A binding site built largely from β-strands poses a chemical problem: nonpolar side chains lie beside charged and polar ones, so a binder must cover the former while leaving the latter with partners or water. Here the site belongs to Hcp, a type VI secretion system secreted protein from Lonsdalea, and the design is a 91-residue helical minibinder. All structures and binding effects described here are computed, not measured.

Target sequence: MSNMIYLKLTGKKQGLISSGCSNMNSTGKRFHLSHDNEICVYKLINTLSRDDYDPFRHVDIIKPIDKSTPLLANALNEKERLTCEFFFFRTVEYGRKELYFKFILQNAFLTDIRFIYPNSLLNIDCNPHESISFAYSSAIFEHVKGQTRSLLTGNESVQQSDYI

Starting binder: HHRRRRRRRRLRRLRRRARRLREDIEANKENIEDTSEKIEALEKEAGGGDEDIQEKIEWNQHYLEMLQEMLVKLQRELARTLAAIAALAAQ

Computed backbone of the complex, before any changes:
């Protein structure tokens, strides 16, 4: 059983963008969160680095094409501010799913959307999907079971740079 | 002339930082309100000792604590930024 990541995505203008996006019903609700209104995330890359000149950090995800896709296009075009809640599940004893890690982007915006339609001439068995890039400054990271956390407030250096 | 131009650039940077911090604070406060309302709704449902609902309440209470800590941290950073603006503007 592979790890599973879900995204609850809320926009300041459009409201709950992830509404109705998951085909998964029920079993996560008994143990943790309902996935009906969450986006299934196939791949996630969050990059934390020190950069005195870039106030933002970045998250890239891979997700299926779903009901959120047109709403994400709107959000990119309007630079809509977003709250992103990423929930990380793992399989534990007796096949139960357990939330073990969460991170939350409190004031994010989209920077890039890439629609990927695999080449059908090569007979590749890969479904259409999309890459979404977010920028954020503040975030909350938590390992739920390990009870460790980080509260990030921005990437900017307090020191003034003399370089242009 | 060099000193005035450097001071203006630093003031603009600090003011941009203050605006970003105010936006982050507002978003954090909205998340606190939303989470508080979610806890209240879950508590109204929890009359029968449902373990799934109780776990959701506990998680949201923990999340609320983290949001409150983040708010304090953001407000401290804003206060430092505003103090730096005031000090620089007085020169």
């Amino acid at each position: 059983m592979s790890n599973m990541i879900y995204l609850k995505l809320t926009g300041k203008k459009q409201g709950l963008i992830s509404s109705g996006c998951s085909n998964m019903n029920s079993t996560g609700k008994r143990f943790h969160l309902s996935h009906d209104n969450e986006i299934c995330v196939y791949k996630l890359i969050n990059t934390l680095s020190r950069d005195d000149y870039d106030p933002f950090r970045h998250v890239d995800i891979i997700k299926p094409i779903d009901k959120s896709t047109p709403l994400l296009a709107n959000a990119l075009n309007e630079k809509e501010r977003l709250t992103c809640e990423f929930f990380f599940f793992r399989t534990v004893e007796y096949g139960r799913k357990e939330l073990y890690f969460k991170f939350i982007l409190q004031n994010a915006f989209l920077t890039d959307i890439r629609f990927i339609y695999p080449n059908s001439l090569l007979n590749i068995d890969c479904n259409p999907h999309e890459s979404i890039s977010f920028a954020y400054s503040s975030a909350i990271f938590e390992h739920v079971k390990g009870q460790t956390r980080s509260l990030l407030t921005g990437n900017e250096s307090v020191q003034q740079s003399d370089y242009i | 002339h060099h000193r005035r131009r450097r001071r203006r650039r630093r003031l603009r940077r600090l003011r941009r930082r203050a605006r970003r911090l105010r936006e982050d604070i507002e978003a954090n406060k909205e998340n606190i309100e939303d989470t508080s309302e979610k806890i209240e709704a879950l508590e109204k449902e929890a009359g029968g000792g449902d373990e799934d609902i109780q776990e959701k309440i506990e998680w949201n209470q923990h999340y609320l604590e983290m949001l409150q800590e983040m708010l304090v941290k953001l407000q401290r950073e804003l206060a430092r930024t505003l103090a730096a603006i005031a000090a620089l503007a007085a020169q």

Each round alters the template, meaning the best design so far. Target residues are identified as such, and all others belong to the binder.

Problem: Tyr63, on helix 2, rests against target Ile104. If only predicted gains in binding are worth keeping, does Y63L qualify?

Solution: It doesn't; predicted binding is flat, and Tyr63 stays. Leucine also reaches target Ile104, which suggests that this contact needs no aromatic ring.

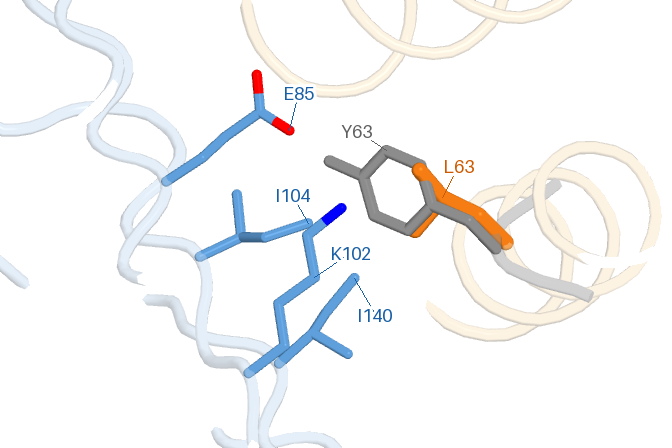
Y63L, with the old side chain in gray, the new one in orange, and target Glu85, Lys102, Ile104 and Ile140 in blue. Only one of the repeated predictions is pictured each time, with dashes for its possible hydrogen bonds; the discussion ignores those that don't recur across predictions.

Problem: Glu23, on helix 1, forms a salt bridge with target Arg81, while Trp59, on helix 2, lies against target Phe87 and Lys102. What does E23S+W59H do to predicted affinity?

Solution: It raises it in the model, and both substitutions enter the template. Ser23 hydrogen-bonds to target Asn107, while His59 only grazes target Glu85, Phe87 and Lys102. A short hydroxyl side chain may suit the nearby amide, or a smaller ring may fit more easily, but neither substitution is tested alone.

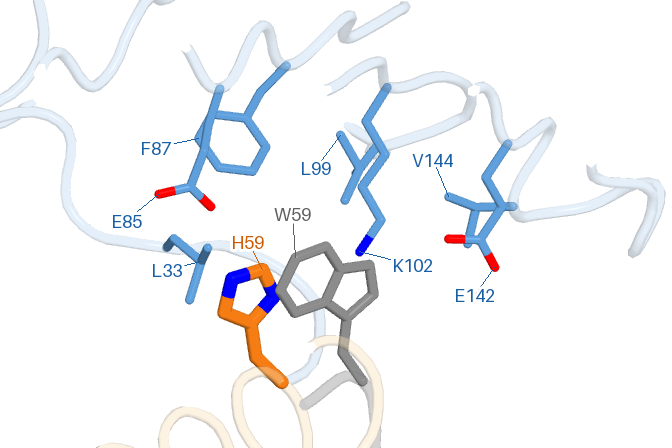
W59H among target residues including Leu33, Glu85, Phe87 and Lys102.

Problem: Glu69, on helix 2, pairs with the charge of target Arg149 and touches target Leu151. Can E69M be regarded as beneficial?

Solution: No, it is predicted to be inconsequential and is set aside. Methionine lies against both residues, so nonpolar contact may offset the lost salt bridge. Elsewhere, Leu14 loses contact with target Val158.

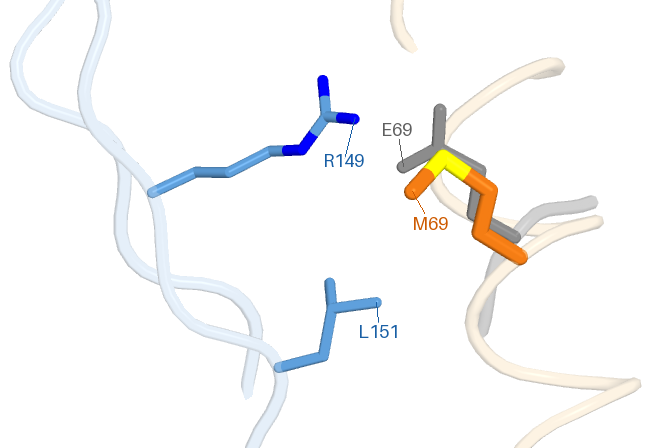
E69M beside target Arg149 and Leu151.

Problem: E69D shortens the same glutamate, which meets target Arg149 and Leu151. Is predicted binding stronger or weaker?

Solution: Neither; it is about equal, and Glu69 stays. Aspartate keeps the salt bridge and lies against target Arg149 but no longer reaches target Leu151, so the exact length appears to matter little.

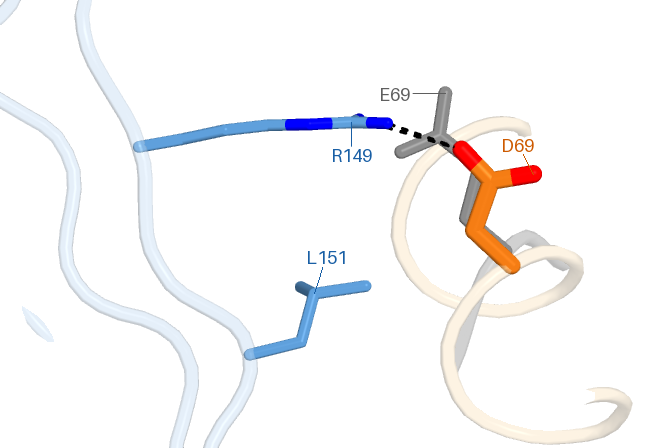
E69D beside target Arg149 and Leu151.

Problem: Arg9, on helix 1, has no stable partner on the target, while Glu69 bridges to target Arg149. Is R9Y+E69Q expected to increase affinity?

Solution: No; no real change is expected, and neither is kept. Tyr9 brushes target Tyr53, Gln69 brushes target Leu151, and Arg13 gains a hydrogen bond to the backbone of target Asp52. Together with E69M, this suggests that the charge at position 69 is dispensable.

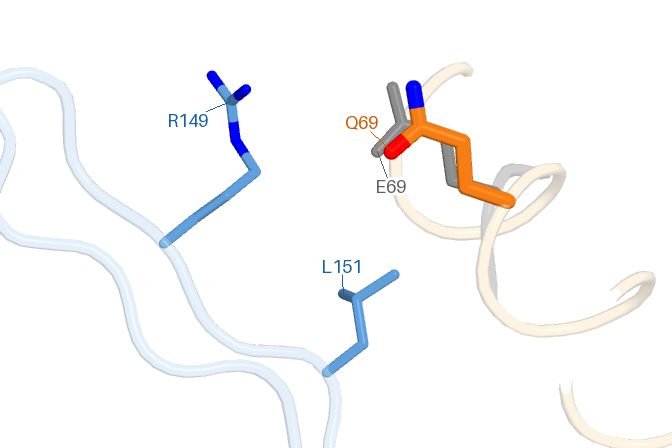
E69Q beside target Arg149 and Leu151.

Problem: Ala27, on helix 1, sits against target Asn107. Does A27L qualify as an improvement?

Solution: It doesn't; predicted binding falls sharply, and Ala27 stays. The variant cannot be placed reliably on the target, so its contacts are unknown. One plausible reading is that a space suited to a methyl group cannot accept a branched side chain.

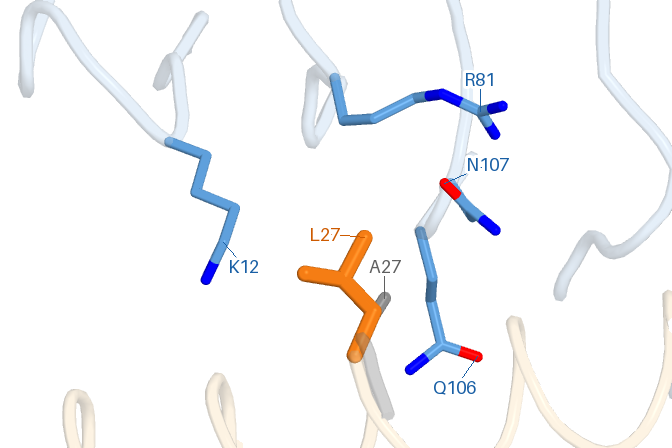
A27L with target Lys12, Arg81, Gln106 and Asn107.

Problem: His62, on helix 2, touches and hydrogen-bonds to target Glu142. What does H62S do to affinity?

Solution: Nothing meaningful; computed affinity holds steady, and the template stands. Serine only skims target Glu142 and Arg149. Arg13 gains a salt bridge to target Asp162, while Leu14 leaves target Val158. The histidine's hydrogen bond may be worth little, or the new bridge may compensate.

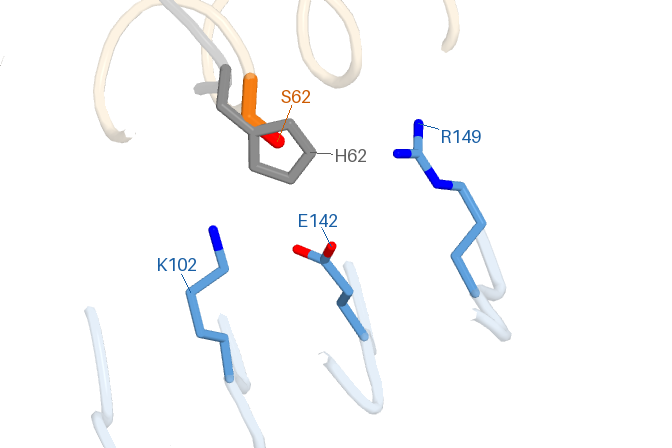
H62S with target Lys102, Glu142 and Arg149.

Problem: Leu67, on helix 2, contacts target Gln106. Can L67Y be regarded as beneficial for engaging the target?

Solution: Yes, it is predicted to be beneficial and joins the template. Tyrosine spans target Ile104, Gln106 and Ile140, and its broad ring probably covers nonpolar strand surface that leucine misses. Nearby, Asn28 meets target Gln106, Tyr63 hydrogen-bonds to target Glu85, and Met70 reaches target Ile140, although Leu14 loses target Val158.

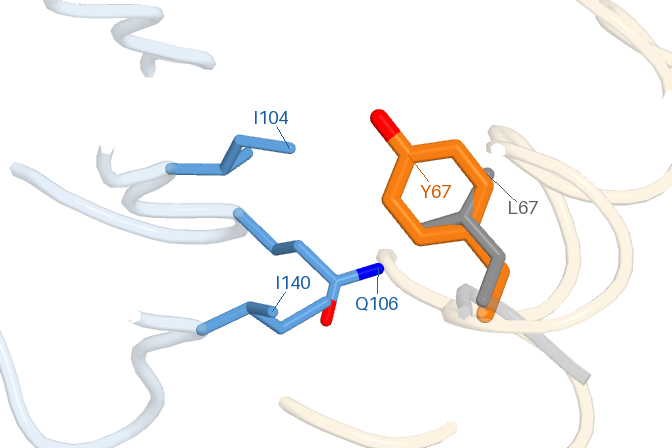
L67Y with target Ile104, Gln106 and Ile140.

Problem: Arg10, on helix 1, makes only glancing contact with target Ser161. Is binding stronger or weaker with R10D?

Solution: Neither; modelled binding is about equal, so Arg10 remains. Asp10 and Leu88 both settle against target Tyr163, and Leu14 regains target Val158, while Glu77 loses its hydrogen bond to target Thr153. These peripheral exchanges seem to bring no net benefit.

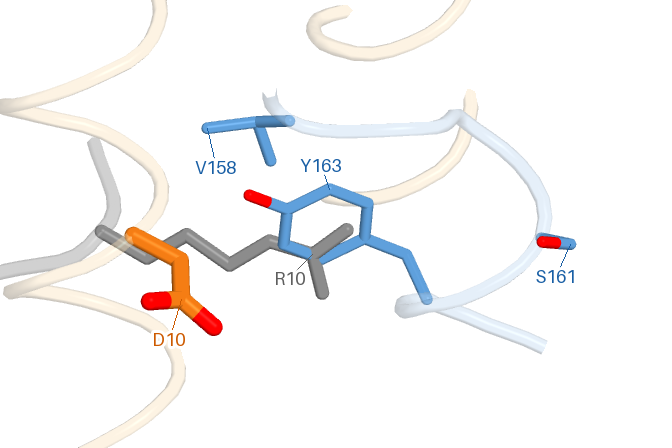
R10D with target Val158, Ser161 and Tyr163.

Problem: On helix 2, Lys73 lies along target Leu151 and Thr153, and Glu77 touches and hydrogen-bonds to that threonine. Is K73N+E77R expected to increase affinity?

Solution: No; a decrease is expected, and the pair is dropped. Arg77 preserves the glutamate's contacts, but Asn73 scarcely reaches either of the lysine's partners. Losing lysine's long hydrocarbon stem is a plausible cause, though the charge reversal at position 77 may also contribute.

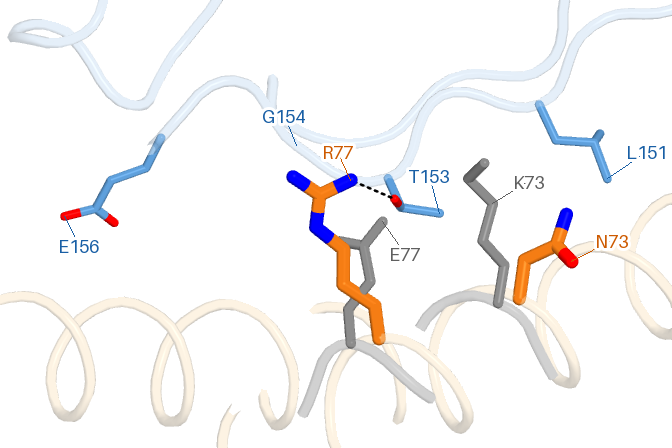
K73N+E77R with target Leu151, Thr153, Gly154 and Glu156.

Problem: Met70, on helix 2, nestles against target Ala139, Ile140 and Leu151. Does M70L qualify for a place in the template?

Solution: It doesn't; predicted binding is flat. Leucine keeps target Ile140 and trades the other two partners for target Gln106, which Tyr67 no longer touches. Glu77 also loses its hydrogen bond to target Thr153. Either hydrophobic side chain appears serviceable here.

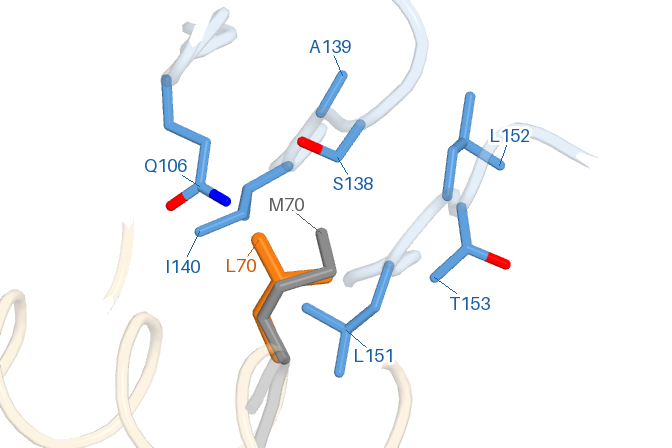
M70L among target residues including Gln106, Ala139, Ile140 and Leu151.

Problem: Arg17, on helix 1, forms a salt bridge with Glu156 in a target loop. What does R17Q do to affinity?

Solution: Predicted affinity holds steady, and Arg17 stays. Glutamine rests against the same glutamate and hydrogen-bonds to its backbone, perhaps replacing the ion pair at little cost. Elsewhere, His62 loses its packing against target Glu142.

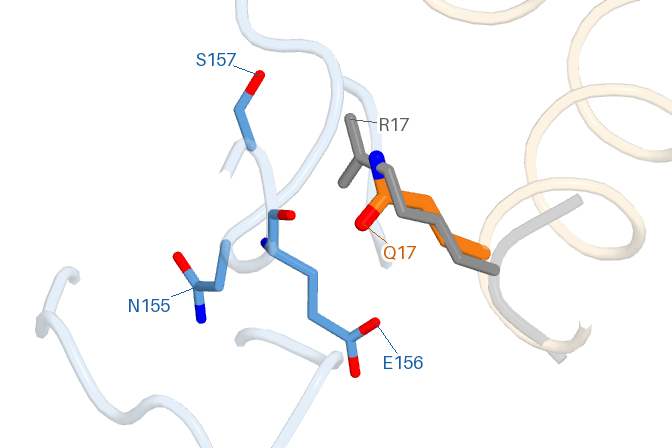
R17Q with target Asn155, Glu156 and Ser157.

Problem: Asn31, on helix 1, lightly touches target Thr83 and Gln106, while Glu77 hydrogen-bonds to target Thr153. Can N31L+E77T be regarded as beneficial?

Solution: No, the pair is inconsequential in the prediction and is not kept. Leu31 fits more closely against target Thr83 and Gln106, and Thr77 retains the glutamate's contacts. However, Asn28 loses its hold on target Gln106 and His62 its packing against target Glu142, so gains and losses may cancel.

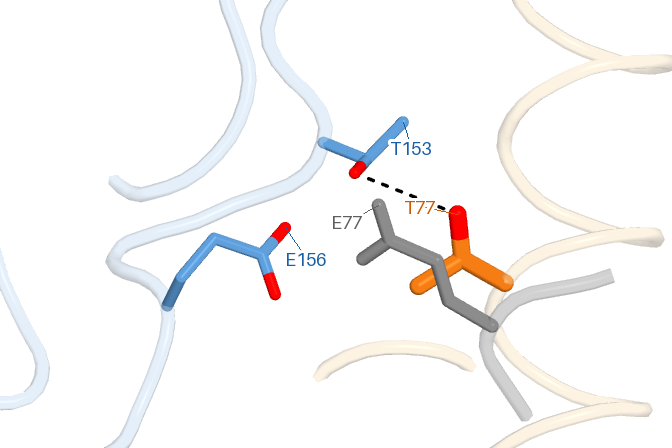
E77T with target Thr153 and Glu156.

Problem: Tyr63 now hydrogen-bonds to target Glu85 as well as touching target Ile104. Is Y63M expected to increase affinity?

Solution: Yes, an increase is expected, and Met63 enters the template. It lies across target Glu85, Phe87 and Ile104. Asn31 gains hydrogen bonds to target Thr83 and Gln106, while Glu77 loses its bond to target Thr153. Methionine's flexible reach may explain why it helps where leucine does not, although Y63L is judged in an earlier template that lacks Tyr67.

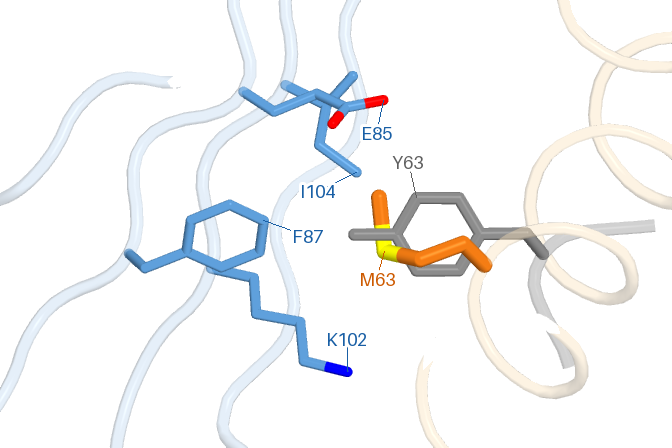
Y63M with target Glu85, Phe87, Lys102 and Ile104.

Problem: Met66, on helix 2, contacts target Ile104, Ile140, Glu142 and Arg149. Is binding stronger or weaker with M66F?

Solution: Predicted binding is much weaker, so Met66 stays. Phenylalanine loses target Ile104 while keeping the other partners. Met63 also loses target Glu85 and Phe87, and Asn31 no longer rests against target Thr83. The rigid ring probably fits poorly and disturbs the surrounding interface.

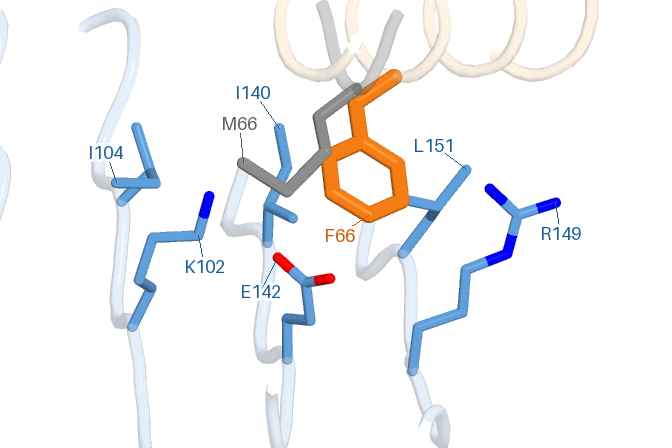
M66F among target residues including Ile104, Ile140, Glu142 and Arg149.

The best design carries E23S+W59H+Y63M+L67Y. It is predicted to bind far better than the starting binder, and its interface is modelled with confidence.

Final binder: HHRRRRRRRRLRRLRRRARRLRSDIEANKENIEDTSEKIEALEKEAGGGDEDIQEKIEHNQHMLEMYQEMLVKLQRELARTLAAIAALAAQ

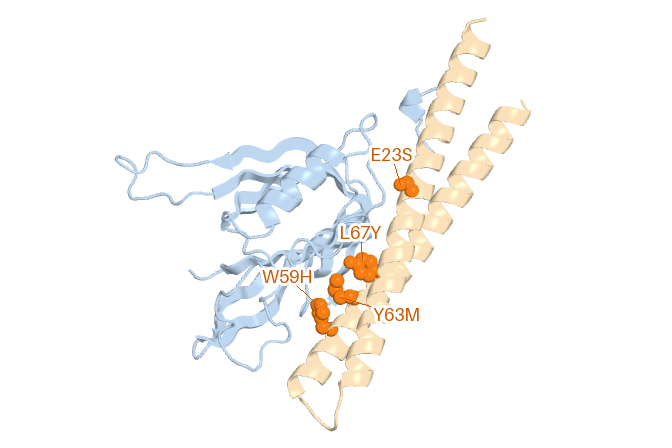
The final complex, with the target in pale blue, the binder in pale orange, and side chains that differ from the start as orange spheres.

The predictions favor a hydrophobic face on helix 2, fitted to the target strands around Phe87, Ile104, Ile140 and Leu151. That means flexible methionines at binder positions 63 and 66, tyrosine at 67, and methionine or leucine at 70. A long side chain at 73 also appears useful, as does Ser23 with His59, though both conclusions rest on paired substitutions.

On helix 1, the favored design keeps a small Ala27 against target Asn107, with Ser23, Asp24, Asn28 and Asn31 supplying hydrogen bonds around target Gln106 and Asn107. Positions 10, 17, 62 and 69 tolerate the substitutions tried without predicted gain. The changes to avoid are added bulk at 27, a rigid ring at 66, and shortening 73 while reversing the charge at 77.